Designing a nanobody against an HTH arsR-type domain-containing protein

Target, an HTH arsR-type domain-containing protein: MDAVFRAMADPVRRILLDELASQGGQTLYELCVRLITNHAVGISRQGVSKHLSVLEEAGLIRVEADGRFRRHHLCLEPLTSGVAGWIAGLADGLPPQPPGQNEAEGQEP

Starting nanobody, numbered sequentially along the chain: QLQLVESGGGLVQPGGSLRLSCAASGFTLSDYSNAWVRQPHGKGLEYIATIFLSSGIIWYSDSVKGRFTISRDNAKNTLYLQMNSLKPEDTAMYYCAKTDEDDEGDYFPEYKGQGTQVTVSS

Here is the predicted structure of the unmutated complex.
């Protein structure tokens, strides 16, 4: 859980996740081209590679070997079951939300 | 000896079209990712269109998407850039480039030609 939150706390890493959500299976080079051109991110390939390693360690991406290429795929499970599960647990402990003020239908004895 | 020779640049009015060519010798273009990059005067390099070797996907920057078309003729070992609806902002030196996607060097092209100037002025 801590690694997921740490990984999400960087704007470059969030952009990388957005790119992989848009198109999976990208190589390091493909991600670098998109970062510098469409997002104006002035970072080296080594810098992007380090960000991808942080995302992989957090379980937010998976790396597939495809011949000599390393393809990066988004893995949502830490977010959808881990973080979302934790949020759902928080919501279960909350008091019932007051009914909407434009409709009186939420009151049942 | 490895060589990339760009041609087809020139002066054109806004809204006009140009077709750039890049003849490669000493290596096979289809063994690499191929790109067109540009450098406006006094500014840095910008990727504008790429054929990624790893996926075969053709990618365009948002600044040229819908206006430019990259293509390659493998029999002629030549890369092309069809540029339509040209704008003054497209004024730049244009280079073709090859890149090995596995290389851990700089993310700008590791080898490019001498370039061809495109000037779009009203």

All structures and binding outcomes here are computed predictions, not measurements.

1. The binder's W59 lies against V33, R34 and T37 on a target helix. What follows from changing W to D at position 59? Prediction: Predicted affinity increases. D59 trades those contacts for a salt bridge with target R34, which binder F52 now also touches. Charge pairing or reduced bulk could explain the gain. This becomes the working design.

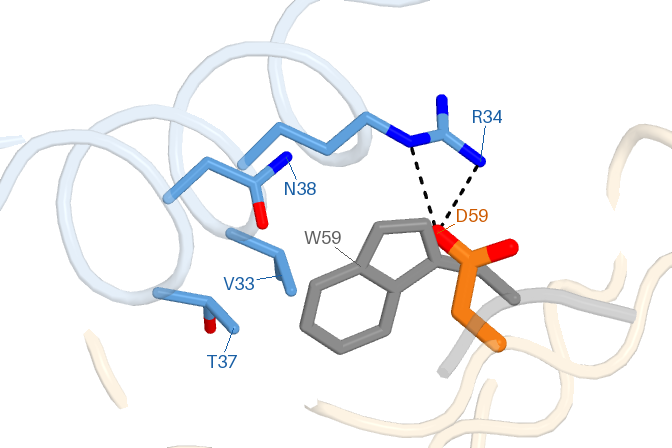
W to D at position 59 near target V33, R34, T37 and N38, with the old side chain gray, the new one orange and target residues blue. The close-ups each come from a single predicted structure, whose polar contacts are dashed; the text goes by what most predictions agree on, which may be fewer bonds.

2. Binder S54 touches target F69 and hydrogen-bonds to E30 and R71, while D59 pairs with target R34. What if S to P at position 54 accompanies D to L at position 59? Prediction: The pair is expected to help, and both edits are kept. P54 retains only the F69 contact, L59 covers target V33, R34 and T37, and binder Y60 and D62 gain backbone hydrogen bonds to target N38. Leucine may suit the helix's nonpolar surface, though neither edit is isolated here.

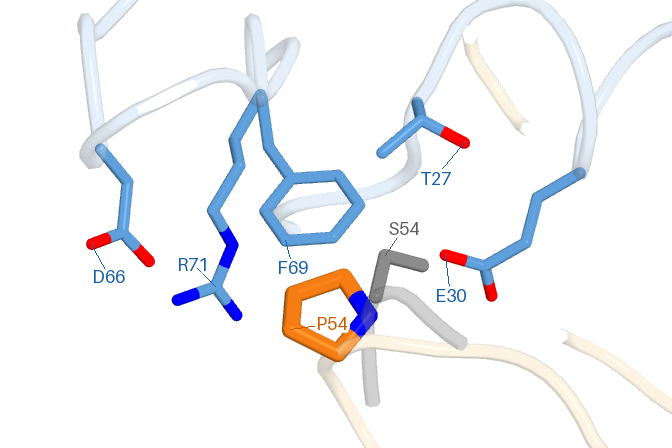
S to P at position 54, with target E30, F69 and R71.

3. With binder L59 resting on target V33, R34 and T37, how does L to W at position 59 fare? Prediction: Predicted binding is much weaker, so leucine stays. W59 reaches V33 and T37 but misses R34, and the backbone bonds to target N38 disappear. The large ring may keep the neighboring binder backbone from settling against the helix.

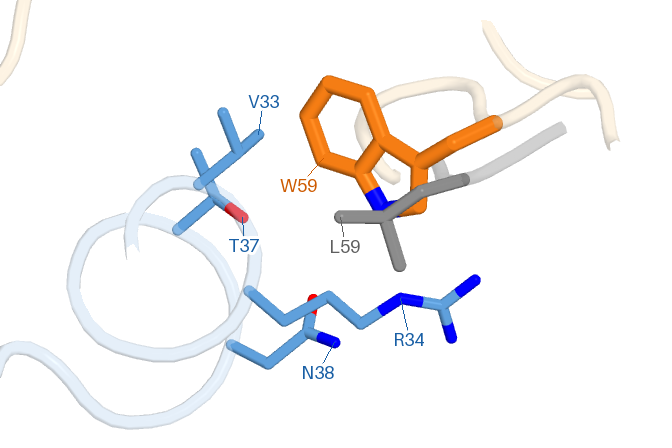
L to W at position 59, with target V33, R34, T37 and N38.

4. Binder S55 only grazes target E30. What does S to R at position 55 do? Prediction: The edit is predicted to strengthen binding and joins the working design. R55 forms a salt bridge with E30 and hydrogen-bonds to the target backbone at G24 and G25. These gains apparently outweigh lying against the like charge of target R71.

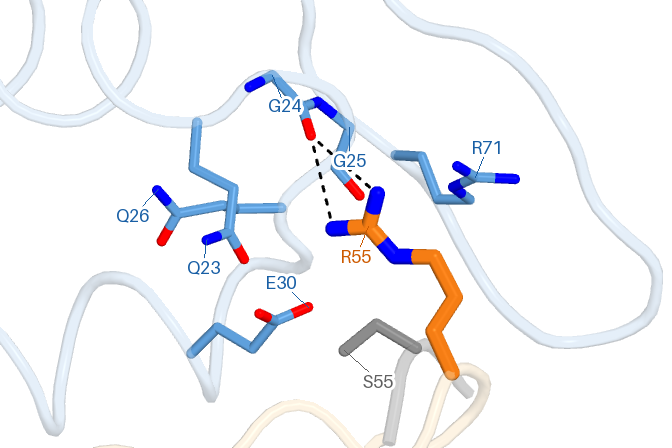
S to R at position 55, with target G24, G25, E30 and R71.

5. Binder F52 contacts target Y29, E30 and V33, T99 touches target Y29, and D100 has a backbone bond to target R45 and a salt bridge with R68. What comes of F to L at position 52, T to I at position 99 and D to W at position 100? Prediction: Predicted affinity decreases sharply, and none is kept. L52 loses V33, I99 still touches Y29, and W100 leans on R68 without either polar interaction. Losing the aromatic ring at 52 or the charge at 100 may contribute.

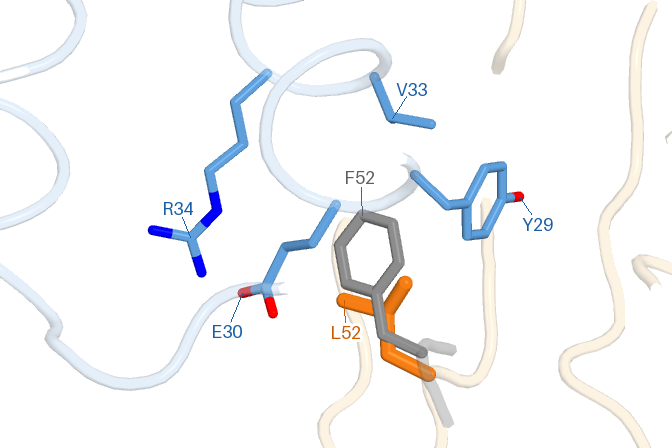
F to L at position 52, with target Y29, E30 and V33.

6. Binder L59 sits on target V33, R34 and T37, and T99 on target Y29. How do L to D at position 59 and T to D at position 99 compare? Prediction: Together they are expected to hurt, so the working design stands. D59 and D99 form salt bridges with target R34 and R45, respectively, but binder Y47 loses target Y29, I36 and T37. The new charge pairs probably do not repay the lost packing.

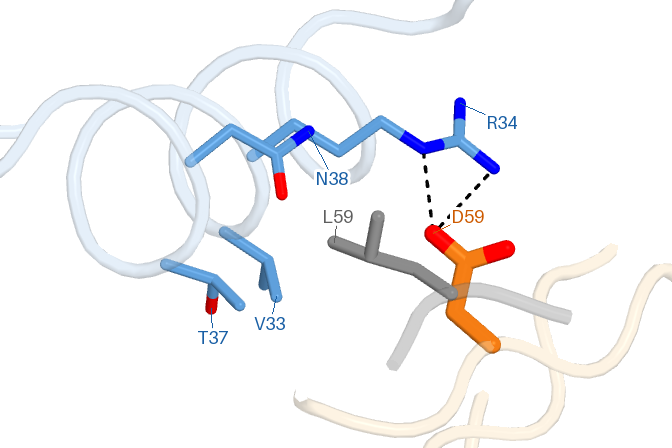
L to D at position 59, with target V33, R34 and T37.

7. Binder L59 still meets target V33, R34 and T37. What about its isomer, through L to I at position 59? Prediction: This is predicted to be strongly deleterious and is dropped. I59 touches the same residues, so its own contacts do not explain the result. Elsewhere, binder Y47 loses a hydrogen bond to target Y29, and binder L53 leaves target F69. Branching nearer the backbone may shift the fit.

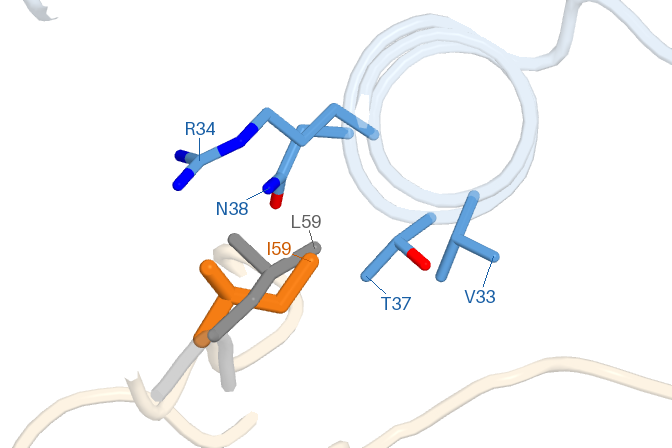
L to I at position 59, with target V33, R34 and T37.

8. Binder P54 touches target F69, R55 engages target G24, G25, E30 and R71, and binder E110 has no lasting contact. What happens with P to S at position 54, R to S at position 55 and E to L at position 110? Prediction: Predicted binding is stronger, and all three edits carry forward. Both serines hydrogen-bond to target E30, S54 regains its backbone bond to R71, and binder D106 pairs backbones with target R45. L110 stays off the target. Restored hydrogen bonds may compensate for losing the arginine, but an indirect effect of L110 is also possible.

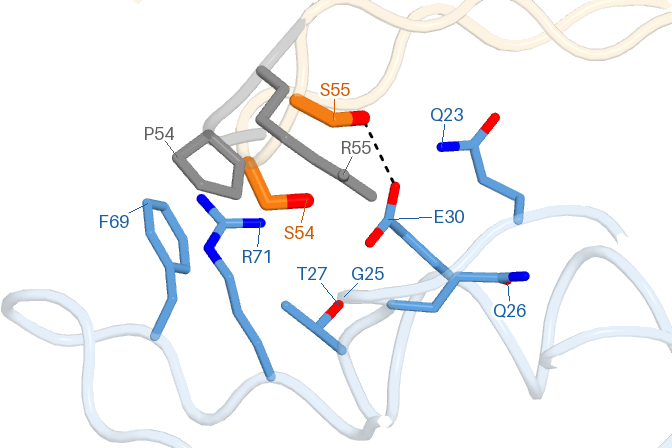
P to S at position 54 and R to S at position 55, with target E30, F69 and R71.

9. Binder F52 lies on target Y29, E30 and V33, D106 bonds to target R45, and F108 nestles among target L28, Y29, C32 and R45. What results from F to E at position 52, D to H at position 106 and F to Y at position 108? Prediction: The set is predicted to weaken binding greatly and is discarded. The binder cannot be placed reliably, so new contacts are unknown. Putting an acid beside target E30 is one plausible cause.

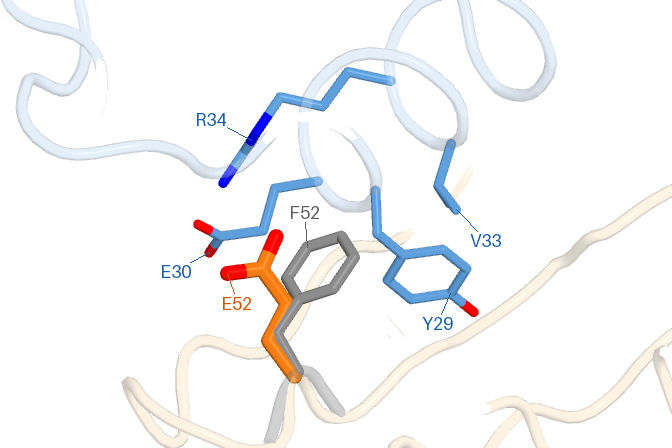
F to E at position 52, laid onto the earlier design's pose, with target Y29, E30 and V33.

10. Binder P109 makes no consistent contact with the target. Does P to G at position 109 matter? Prediction: The edit is predicted to be neutral and is not adopted. G109 likewise stays clear, although binder D106 and Y107 lose contacts with target I43, S44 and R45. Proline's rigidity seems dispensable here.

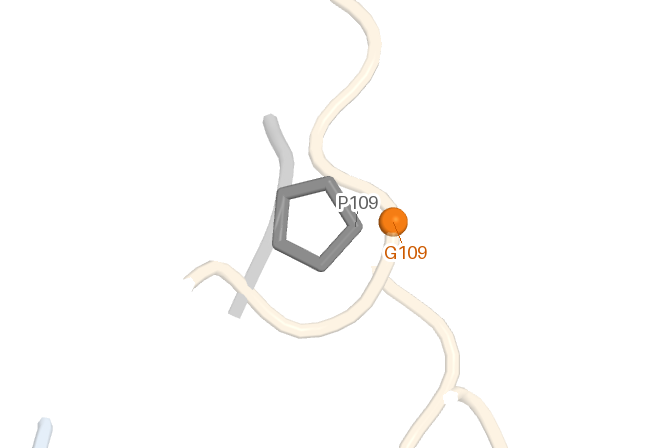
P to G at position 109, with no target residue close enough to draw.

11. Binder S54 engages target E30, F69 and R71, and T99 hydrogen-bonds to target Y29. Where do S to Y at position 54 and T to I at position 99 lead? Prediction: Predicted affinity decreases steeply, and neither is retained. Y54 keeps F69 and bonds to target R68 instead of E30 and R71. I99 touches Y29 but has no hydroxyl to bond with it. The lost hydrogen bonds may account for the decline.

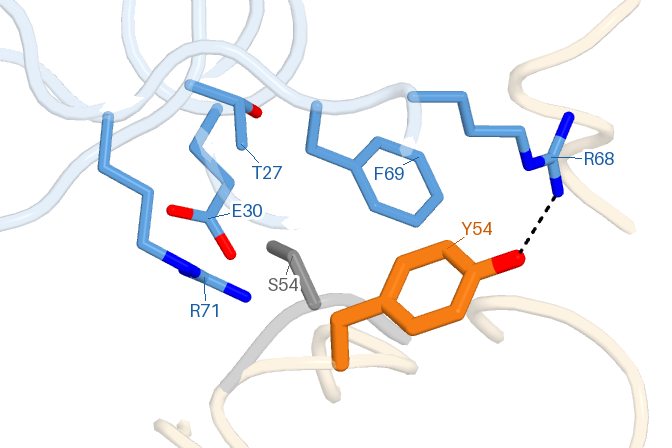
S to Y at position 54, with target E30, R68, F69 and R71.

12. Binder S33 sits against target Y29. What is the effect of S to F at position 33? Prediction: It is expected to hurt badly, so serine remains. No dependable binding arrangement emerges. The space beside Y29 is probably too tight for a phenyl ring.

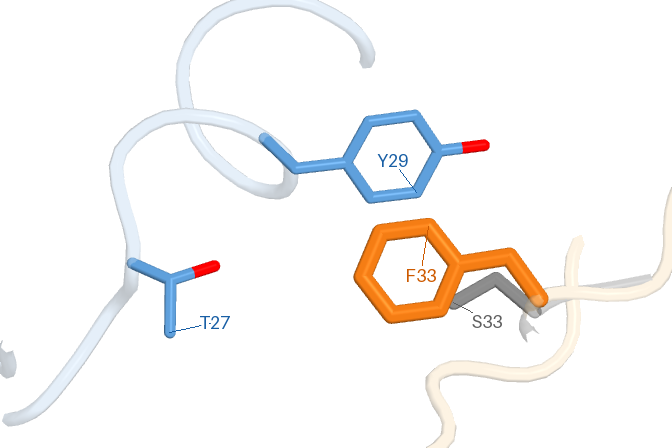
S to F at position 33, laid onto the earlier design's pose, with target T27 and Y29.

13. Binder S30 has no regular target partner, S33 touches target Y29, and L59 covers target V33, R34 and T37. What about S to K at position 30, S to T at position 33 and L to W at position 59? Prediction: Predicted binding is far weaker, leaving the working design unchanged. The complex is too uncertain to read contacts from. Tryptophan is a suspect, given design 3, but the other edits may contribute.

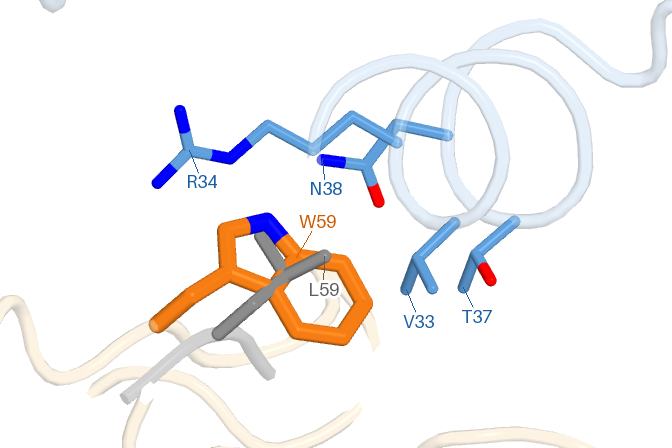
L to W at position 59, with target V33, R34 and T37.

14. Binder F52 spans target Y29, E30 and V33, and G105 makes a backbone bond to target Q46. How do F to N at position 52 and G to T at position 105 fare? Prediction: They are predicted to be highly deleterious and are set aside. The binder's placement is unresolved. Asparagine may be too small and polar to replace the ring, or threonine may strain the loop.

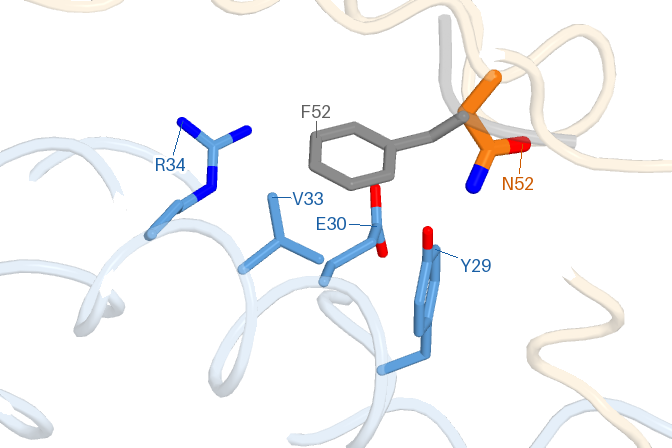
F to N at position 52, laid onto the earlier design's pose, with target Y29, E30 and V33.

15. Binder D31 just brushes target R68. What does D to S at position 31 change? Prediction: Predicted affinity is essentially unchanged, and the working design keeps D31. S31 brushes R68 just as lightly, suggesting that the charge here contributes little.

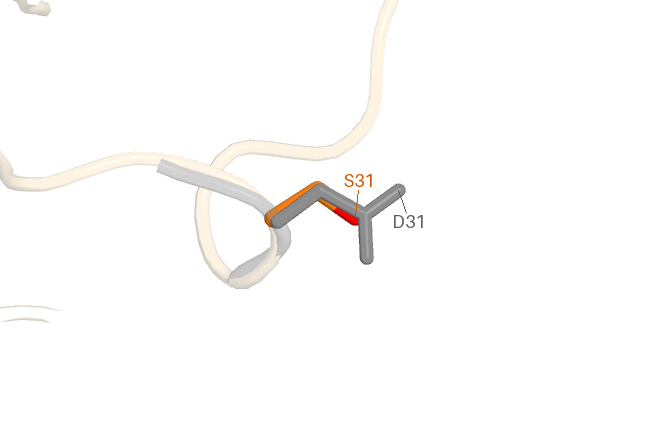
D to S at position 31, with no target residue close enough to draw.

16. Binder L53 touches target F69, L59 meets target V33, R34 and T37, and G105 bonds to target Q46. What follows from L to V at position 53, L to W at position 59 and G to Y at position 105? Prediction: The combination is predicted to weaken binding severely and is not kept. No trustworthy complex shows why, though added bulk at 59 or 105 could disturb the fit.

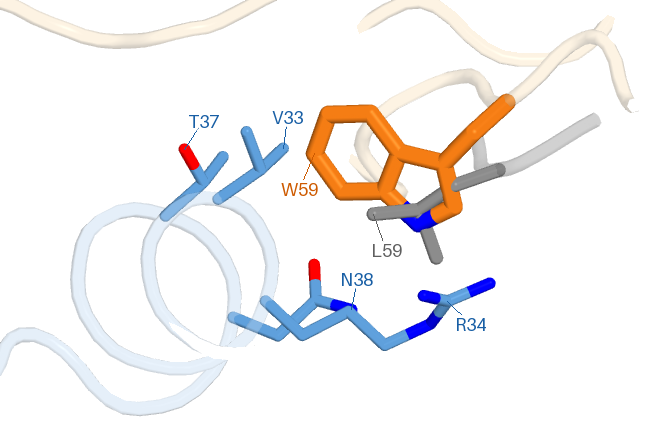
L to W at position 59, with target V33, R34, T37 and N38.

The best overall is design 8: QLQLVESGGGLVQPGGSLRLSCAASGFTLSDYSNAWVRQPHGKGLEYIATIFLSSGIILYSDSVKGRFTISRDNAKNTLYLQMNSLKPEDTAMYYCAKTDEDDEGDYFPLYKGQGTQVTVSS

Its predicted binding is far stronger than the starting nanobody's, with a confidently modelled interface. Its only net edits are W to L at position 59 and E to L at position 110.

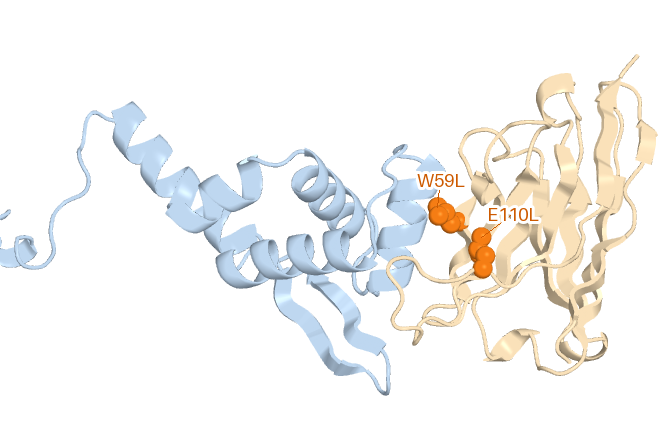
The final complex, with the target pale blue, the binder pale orange and side chains that differ from the start as orange spheres.

Against this target, the predictions favor closely fitted nonpolar side chains along the helix that carries Y29 and V33. That means leucine at binder position 59 over target V33, R34 and T37, with the binder's aromatic Y47, F52 and F108 retained. They also favor small polar residues, with binder S33 and T99 beside target Y29 and binder S54 and S55 bonding to target E30, although arginine at 55 is predicted to help next to P54. Backbone hydrogen bonds to target N38, R45, Q46 and R71 round out the interface, while binder positions 31 and 109 appear tolerant.

The predictions disfavor tryptophan or isoleucine at 59, a large ring at 33, and trading leucine's packing for salt bridges. Every design that replaces binder F52, T99 or G105 also has weaker predicted binding, though always alongside other edits, so those individual preferences are less certain.